Fitting a nanobody to ketosteroid isomerase

Let's begin with a tyrosine. It sits in a helix near the end of our target, ketosteroid isomerase from a Deltaproteobacteria bacterium, offering a broad aromatic face right beside a negatively charged aspartate.

Here is the target: MRATHGSIDPGDPWMKTVKEATPTPAQPAQHAGLSSFRLMSTGKKEEWIALFAEDCLFEDPVGVSPLDPAGKGHRKSGLAAFWEKSIGLGKMTVECRKAKPRGKECAFLVDSKNEVAGYPPLEVEAIVIYRVNDAGKIISVRAFWEYDTSVQSTLPV

And here is the starting nanobody: DVQLVESGGGLVQPGGSLRLSCAASGDIFRIHVMGWYRQAPGKQRELVATILFGVARDYADSVKGRFTISRDNAKNTVYLQMNSLRPEDTAVYYCNAKRYTSSGEVYEYWGQGTLVTVSS

Structure prediction before any mutation:
């Protein structure tokens, strides 16, 4: 009649062979970028640094700037100092308006606001390109915004 | 254009303290980094301290722990608190301001300087 007794057995070979799943995000660069924005917005410095590969290059903004006078970007070893002199100055909020993912790369349009005690808020509108490696670790961040124009936009009339 | 006016220099005994002030005026909203440099007679001008958005960025090793840079944004004034002064701190102290452009150019502005003499 029926032979229905094999599917319940804990010893079923199918149960043993499908013991663990290792999901990979469909858009790993988008996932990494959104995680980065969340960790900046919640003040999680060490978790934020942990998103980056050992051989990363972080450029924010791309080119010569007050925190990057040589315009060469920051390696992983420089991210703690960058955090303390920018992201961590006050209460940072990073909001993603748009994301255009392509697997291991993603372009974002973001608005950031840093509320620093005793200062007008520091507000930036940026286009940011994230790249990740096969492990989903960030290997490149290139943020495009203008220091001079952004500073002017935050001053009262 | 930006103008920088230093004040607070003078004669002080070793171990004493002075506070230098640099008042900025003009097109100051474009200024990103401010700082203090000093030049002793017969010596090259050297960096003392810099500040970005109210957070100290750099200090010369010779002044760490003794000098503190700070900024009052409401007055557009940068201060250098100098404690435990030594004869080697004798110099003309210059205020500096830097503007960074989107093309990577750096524009610098200098004050006239204020003399600090540390002498027994």
């Amino acid at each position: 009649m029926r032979a229905t007794h094999g599917s319940i057995d804990p010893g079923d070979p199918w149960m043993k062979t499908v013991k663990e799943a290792t999901p990979t995000p469909a858009q790993p660069a988008q996932h990494a970028g959104l995680s980065s924005f969340r960790l900046m917005s919640t003040g999680k410095k060490e978790e934020w640094i942990a998103l980056f590969a050992e051989d990363c290059l972080f450029e924010d903004p791309v080119g010569v700037s007050p925190l990057d006078p040589a315009g060469k970007g920051h390696r992983k070893s420089g991210l703690a100092a960058f955090w303390e002199k920018s992201i961590g100055l006050g209460k940072m909020t990073v909001e993603c308006r748009k994301a255009k993912p392509r697997g291991k790369e993603c372009a974002f349009l973001v608005d950031s606001k840093n509320e620093v005690a005793g200062y007008p808020p520091l507000e930036v509108e940026a286009i940011v390109i994230y790249r990740v490696n096969d492990a989903g670790k960030i290997i490149s961040v290139r943020a495009f915004w203008e220091y001079d124009t952004s500073v002017q936009s935050t001053l009262p009339v | 254009d930006v103008q920088l006016v230093e004040s607070g220099g003078g004669l002080v005994q070793p171990g004493g303290s002075l506070r230098l002030s640099c008042a900025a005026s003009g097109d100051i909203f474009r200024i990103h980094v401010m700082g203090w440099y000093r030049q002793a007679p017969g010596k090259q001008r050297e960096l003392v301290a810099t500040i970005l958005f109210g957070v100290a960025r750099d200090y010369a090793d010779s002044v760490k722990g003794r000098f503190t840079i700070s900024r009052d944004n409401a007055k557009n004034t940068v201060y250098l608190q100098m404690n435990s002064l030594r004869p080697e701190d004798t110099a003309v102290y210059y205020c500096n301001a830097k503007r960074y452009t989107s093309s990577g150019e750096v524009y610098e502005y200098w004050g006239q300087g204020t003399l600090v003499t540390v002498s027994s």

Every structure and outcome I describe is computed by a model, and none is measured. Numbering runs sequentially along each chain, with no antibody scheme.

That tyrosine is the target's Tyr147, and the binder meets it with His32 from CDR1 and Phe53 from CDR2. From CDR3, the binder's Arg99 pairs with the neighbouring Asp148, while Tyr100 rests on a target loop. Each mutant is built on the running best and compared with it.

1. We start with isoleucine in place of Leu52, lysine in place of Arg57 and leucine in place of Tyr100. Under these changes, interaction with the target is predicted to be disfavoured. Originally, Leu52 packs on the target's Leu67, Arg57 hydrogen-bonds to its Pro66 and Lys85, and Tyr100 covers its Val64, Ser65 and Pro66. The mutant cannot be placed reliably, so we can't tell which contact matters most.

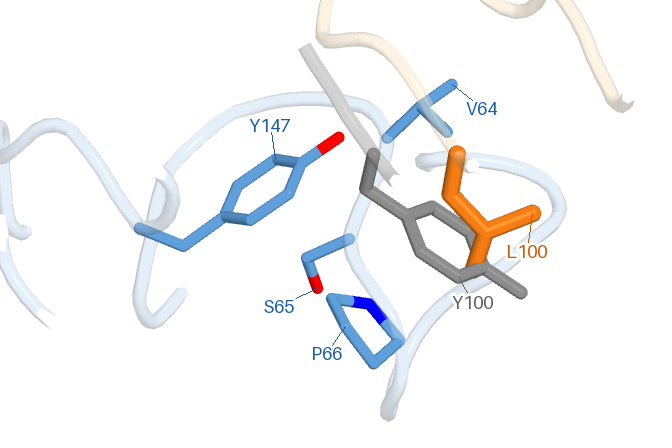
Leucine in place of Tyr100 near target Val64, Ser65 and Pro66, with the old side chain gray, the new one orange and target residues blue. Throughout, dashed lines are the polar contacts of just the one model drawn; only those that persist from model to model count as bonds in the text.

2. Next come glutamine in place of Arg30, valine in place of Leu52, and tryptophan in place of both Phe53 and Val106. Honestly, the prediction looks like a step backward. Arg30 and Val106 only graze the target beforehand, whereas Phe53 packs on its Leu122 and Tyr147. A larger ring may fit badly there, but no dependable pose emerges to show it.

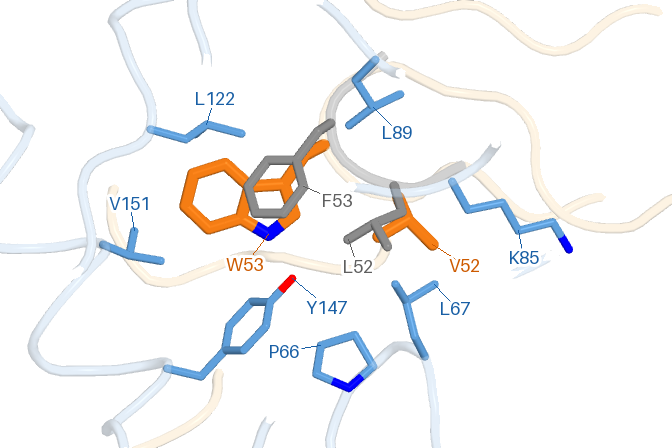
Tryptophan in place of Phe53 and valine in place of Leu52, overlaid on the earlier pose near target Leu67, Leu122 and Tyr147.

3. Now take serine in place of Phe29, aspartate in place of His32 and glycine in place of Phe53. With these present, the binder's hold is expected to loosen. Both rings that lean on the target's Tyr147 are gone, and a negative charge arrives near its Asp148. Either could hurt, though the mutant's placement is too uncertain to say.

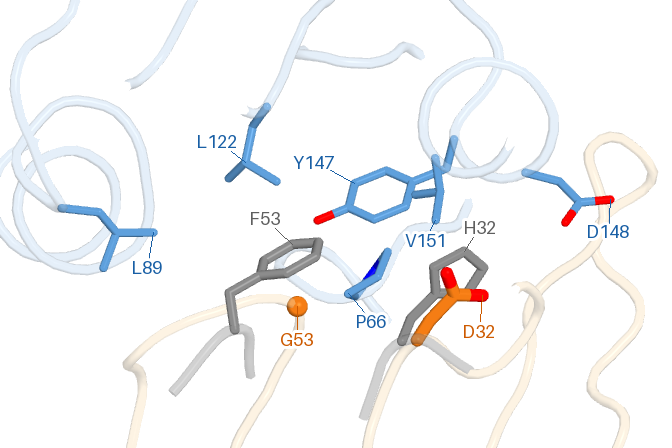
Aspartate in place of His32 and glycine in place of Phe53, overlaid on the earlier pose near target Leu122, Tyr147 and Asp148.

4. Here we have valine in place of Leu52, leucine in place of Phe53 and isoleucine in place of Ser102. The model disfavours this interaction. The original residues pack on the target's Leu67, Leu122, Tyr147 and Glu146, and their replacements yield no trustworthy pose. All are hydrophobic, which suggests that greasiness alone is not enough.

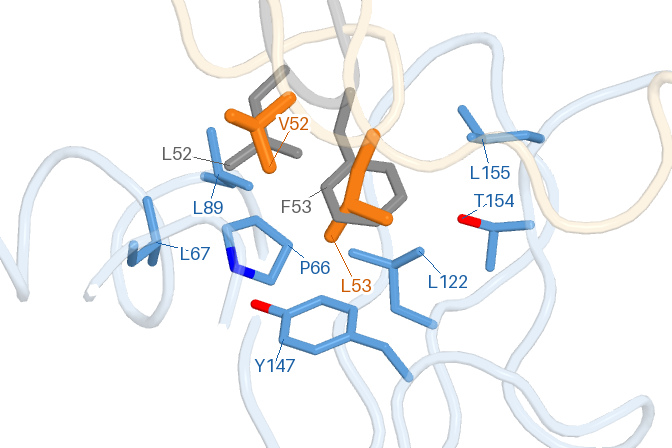
Leucine in place of Phe53 and valine in place of Leu52, near target Leu67, Leu122 and Tyr147.

5. This mutant has alanine in place of Gly54, proline in place of Arg57 and threonine in place of Ser103. In the model, it looks like an improvement. Ala54 keeps the backbone hydrogen bond to the target's Tyr119 and adds packing there, while the binder's Asn73 leaves that ring. Pro57 gives up the arginine's hydrogen bonds, and position 103 makes no lasting contact either way. Alanine and proline may stiffen CDR2, but the credit is shared. All three changes enter the running best.

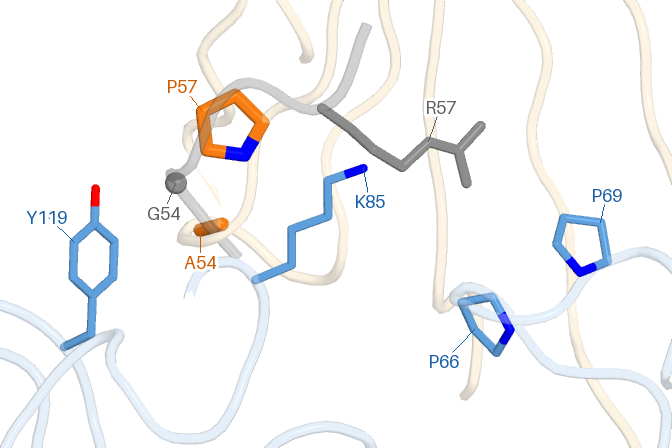
Alanine in place of Gly54 and proline in place of Arg57, near target Pro66, Lys85 and Tyr119.

6. Consider arginine in place of Tyr100, on its own. Provided it is present, the predicted hold loosens sharply. The tyrosine lies along the target's Val64, Ser65 and Pro66, and with arginine no convincing pose remains. I infer that this uncharged loop suits a broad ring better than a flexible, charged chain.

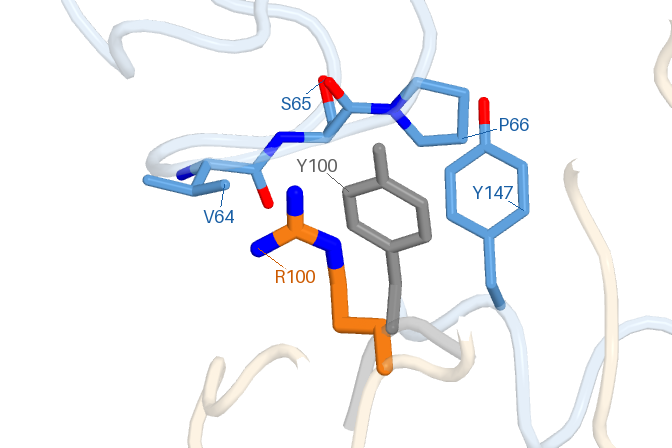
Arginine in place of Tyr100, overlaid on the earlier pose beside target Val64, Ser65 and Pro66.

7. We move to leucine in place of His32, isoleucine in place of Val33 and lysine in place of Pro57. Under this combination, predicted interaction is strongly disfavoured. His32 by now packs on the target's Tyr147 and Asp148 and hydrogen-bonds to the Tyr147 backbone, while Val33 packs on its Pro66. Leucine's side chain cannot make that bond, but the mutant has no reliable pose, and any of the changes could be responsible.

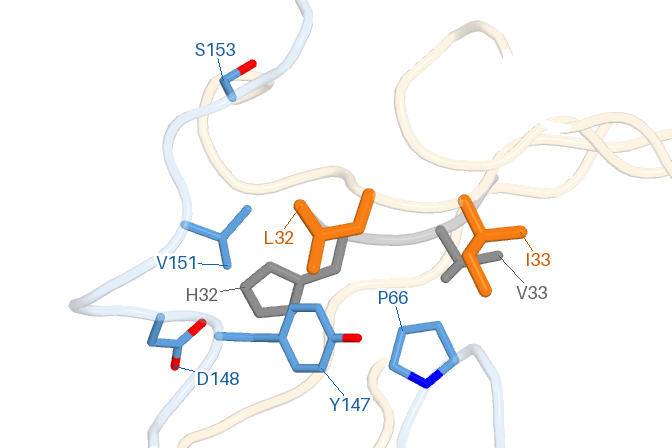
Leucine in place of His32 and isoleucine in place of Val33, near target Pro66, Tyr147 and Asp148.

8. Now for serine in place of both Phe29 and Gly104, with threonine in place of Val106. The computed result looks like a step forward. Ser104 turns a glancing contact into a hydrogen bond with the backbone of the target's Val64, while positions 29 and 106 stay peripheral. The binder's Ile28 and Ile31 gain backbone hydrogen bonds to the target's Ser153, and Ile31 also to Thr154. These gains apparently outweigh lost CDR2 contacts with the target's Tyr119 and Tyr147. We carry all three changes forward.

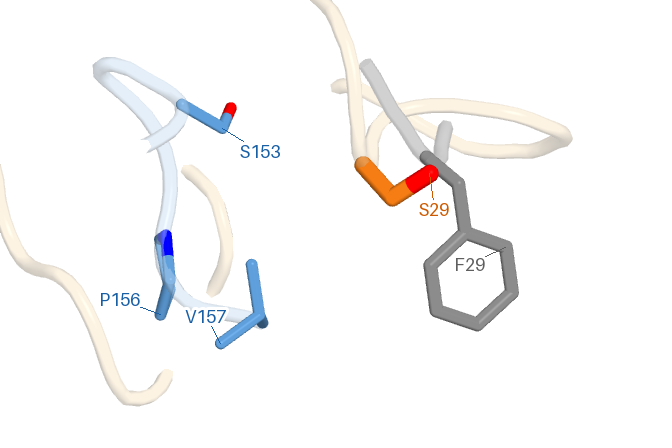
Serine in place of Phe29, near target Ser153, Pro156 and Val157.

9. Take valine in place of His32, alone. With it, the modelled hold loosens greatly. Valine still packs on the target's Tyr147, but loses the histidine's packing on Asp148 and backbone hydrogen bond to Thr154. The binder shifts and the bonds from Ile28 and Ile31 disappear. New CDR2 packing on the target's Leu67, Val116 and Tyr147 seemingly cannot compensate.

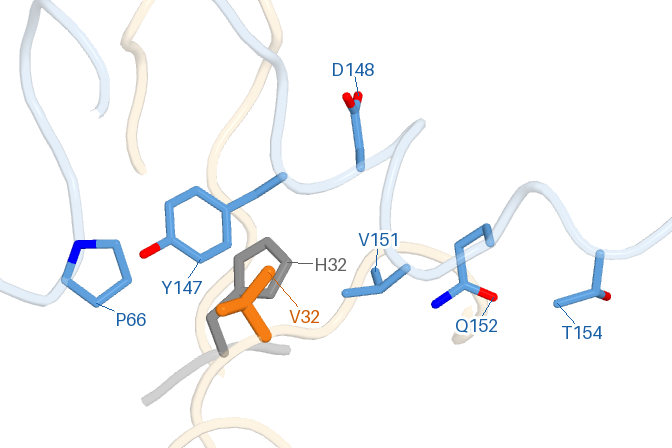
Valine in place of His32, near target Tyr147, Asp148 and Thr154.

10. Valine in place of His32 returns, with threonine in place of Val33, proline in place of Leu52 and arginine in place of Glu105. Under this set, interaction is predicted to be favoured. The binder again shifts and sheds those CDR1 hydrogen bonds, but Val32 now packs on both Tyr147 and Asp148 of the target. Phe53 gains the target's Pro120 and Val151, and Ala54 its Val116. Pro52 keeps the leucine's packing on the target's Pro66, Thr33 eases off it, and position 105 still only brushes Val64. Perhaps proline reshapes CDR2; in any case, valine's effect depends on its company. All four changes join the running best.

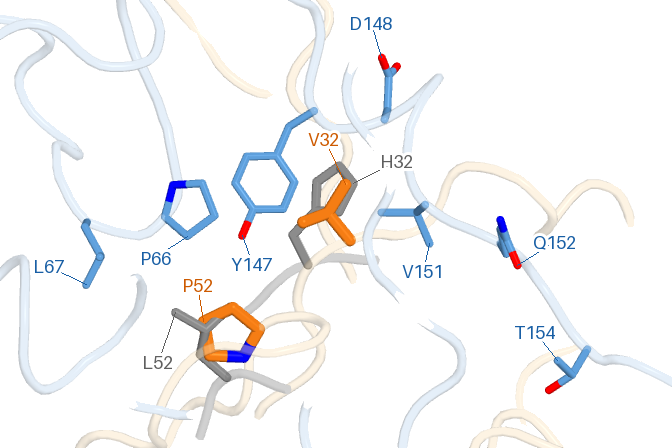
Valine in place of His32 and proline in place of Leu52, near target Pro66, Tyr147 and Asp148.

11. Next is histidine in place of Tyr100, valine in place of Arg105 and leucine in place of Thr106. Frankly, the prediction looks like a long step backward. The binder shifts, and His100 hydrogen-bonds to the target's Asp148 and Gln152, away from the loop that tyrosine covers. Positions 105 and 106 lose their light touch on that loop. The binder's Arg30, Val32 and Arg99 all lose Asp148, so the new bonds seem a poor trade.

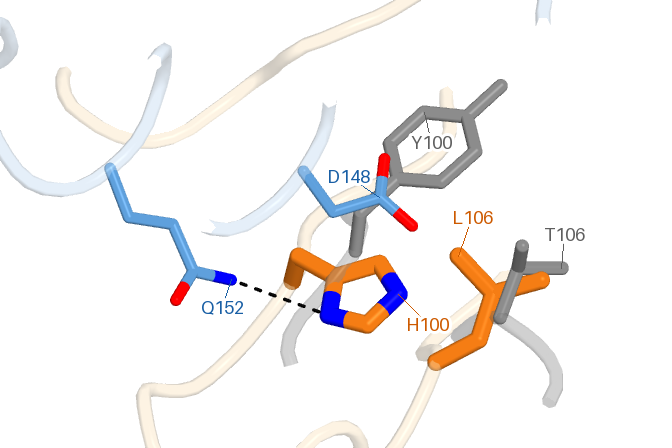
Histidine in place of Tyr100 and leucine in place of Thr106, with the old binder overlaid on the new pose near target Asp148 and Gln152.

12. Here is aspartate in place of Glu108, in CDR3. Provided it is present, the hold is predicted to tighten. The side chain gets shorter and keeps its charge, but neither version steadily touches the target, so contacts don't explain the gain. The running best takes Asp108.

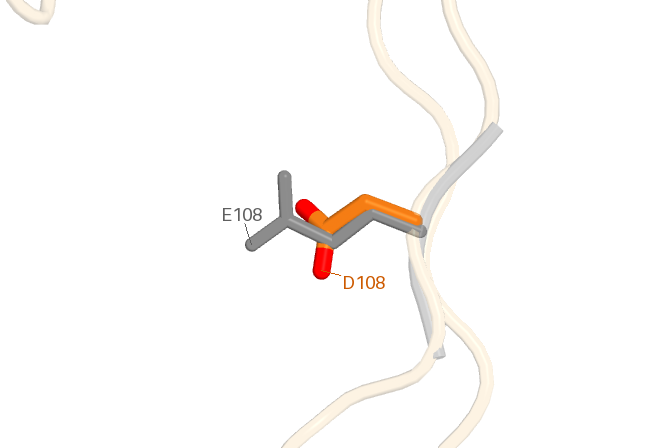
Aspartate in place of Glu108, with no target residue close enough to draw.

13. Three original residues come back: histidine in place of Val32, glycine in place of Ala54 and serine in place of Thr103. The model strongly disfavours this interaction. In the running best, Val32 packs on the target's Tyr147 and Asp148, Ala54 on its Val116 and Leu122, and Thr103 on its Gly63, with a backbone hydrogen bond to Val64. The mutant finds no secure pose, suggesting that residues which suit the starting arrangement need not suit this one.

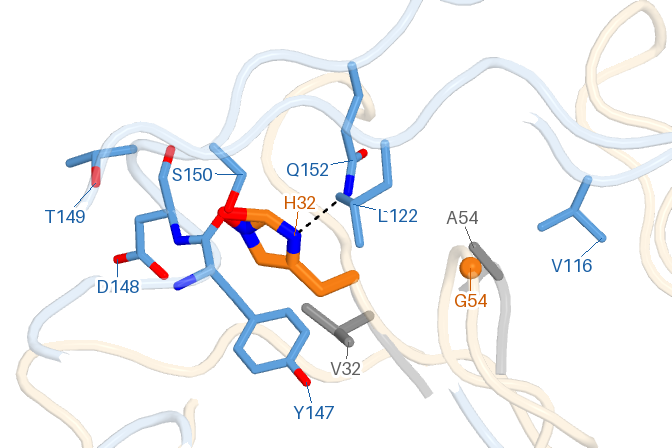
Histidine in place of Val32 and glycine in place of Ala54, near target Val116, Leu122, Tyr147 and Asp148.

14. Now we try leucine in place of Asp58, asparagine in place of Arg99 and methionine in place of Thr103. Honestly, this looks like a major setback in the model. Neutral replacements remove the salt bridges from Asp58 to the target's Lys85 and from Arg99 to its Asp148. Met103 loses the threonine's contacts, the binder shifts, and its Arg30 leaves Asp148. The lost charge pairs are a plausible cause, though not an isolated one.

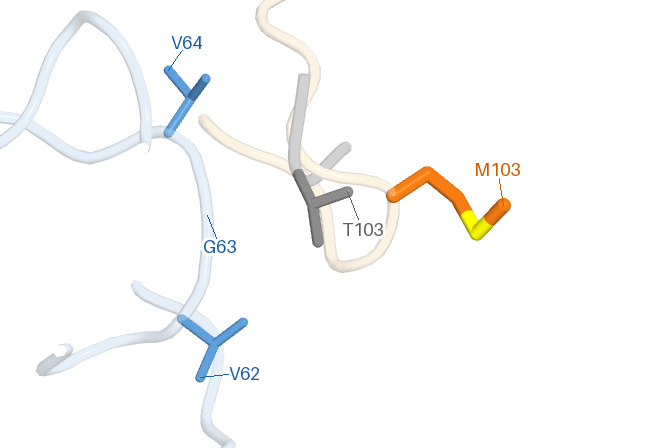
Methionine in place of Thr103, near target Val62, Gly63 and Val64.

15. Consider phenylalanine in place of Pro52, serine in place of Thr103 and aspartate in place of Arg105. With these present, the hold is expected to loosen markedly. Phe52 keeps the target's Pro66 and reaches its Leu122 and Trp145, but in a different pose. Ser103 makes no stable contact, and position 105 moves from skimming the target's Val64 to skimming Ser153. Extra packing at one position apparently does not repay the rearrangement.

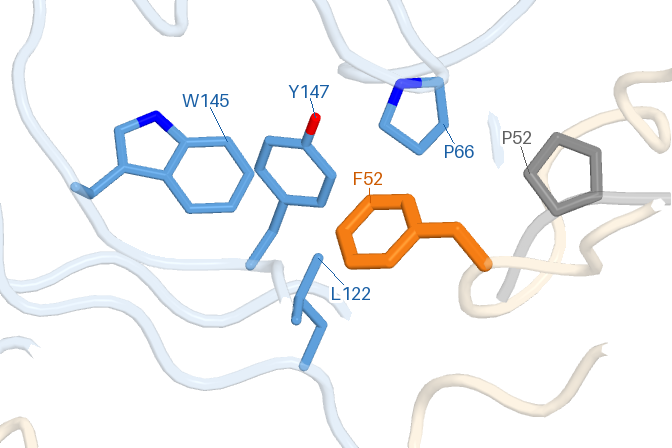
Phenylalanine in place of Pro52, near target Pro66, Leu122, Trp145 and Tyr147.

The best design overall is mutant 12, which gathers the changes from mutants 5, 8 and 10 and adds Asp108. Its predicted binding is far better than the start's, and the model is confident of its interface.

Here is its sequence: DVQLVESGGGLVQPGGSLRLSCAASGDISRIVTMGWYRQAPGKQRELVATIPFAVAPDYADSVKGRFTISRDNAKNTVYLQMNSLRPEDTAVYYCNAKRYTSTSRTYDYWGQGTLVTVSS

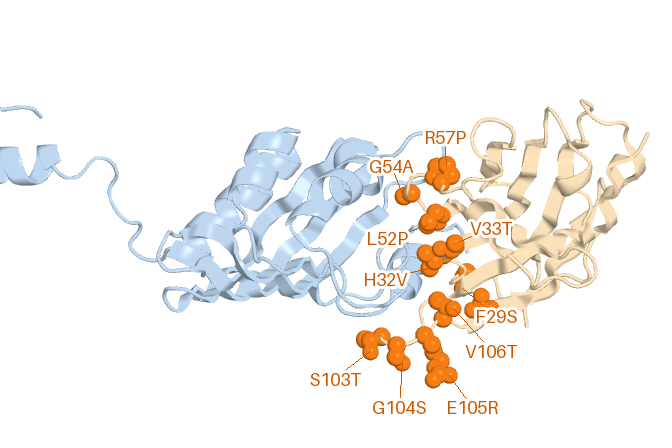
The whole final complex, with the target pale blue, the binder pale orange and side chains that differ from the start as orange spheres.

So what does this target want? The predictions favour an aromatic ring on each of two surfaces. The binder's Tyr100 covers the target's Val64 to Pro66, and Phe53 packs on its Tyr119, Pro120, Leu122 and Val151, with a backbone hydrogen bond to Tyr147. They also favour opposite charges, with the binder's Arg99 facing Asp148 and its Asp58 facing Lys85.

Around these, compact binder residues fit: Pro52 on the target's Pro66, Ala54 on Val116 and Leu122, Thr103 along Gly63 and Val64, and Val32 on Tyr147 and Asp148, though only with its accompanying changes. At the edges, the binder's Ser29 and Arg30 hydrogen-bond to the target's Gln152, Val55 and Ala56 pack on its Lys85, and framework Arg71 and Asn73 rest on its Tyr119.

The predictions argue most directly against arginine at binder position 100 and against introducing Val32 alone. Less directly, since other changes come along, they discourage replacing Phe53 or Thr103, putting a bulky ring at position 52, or neutralising the two salt bridges.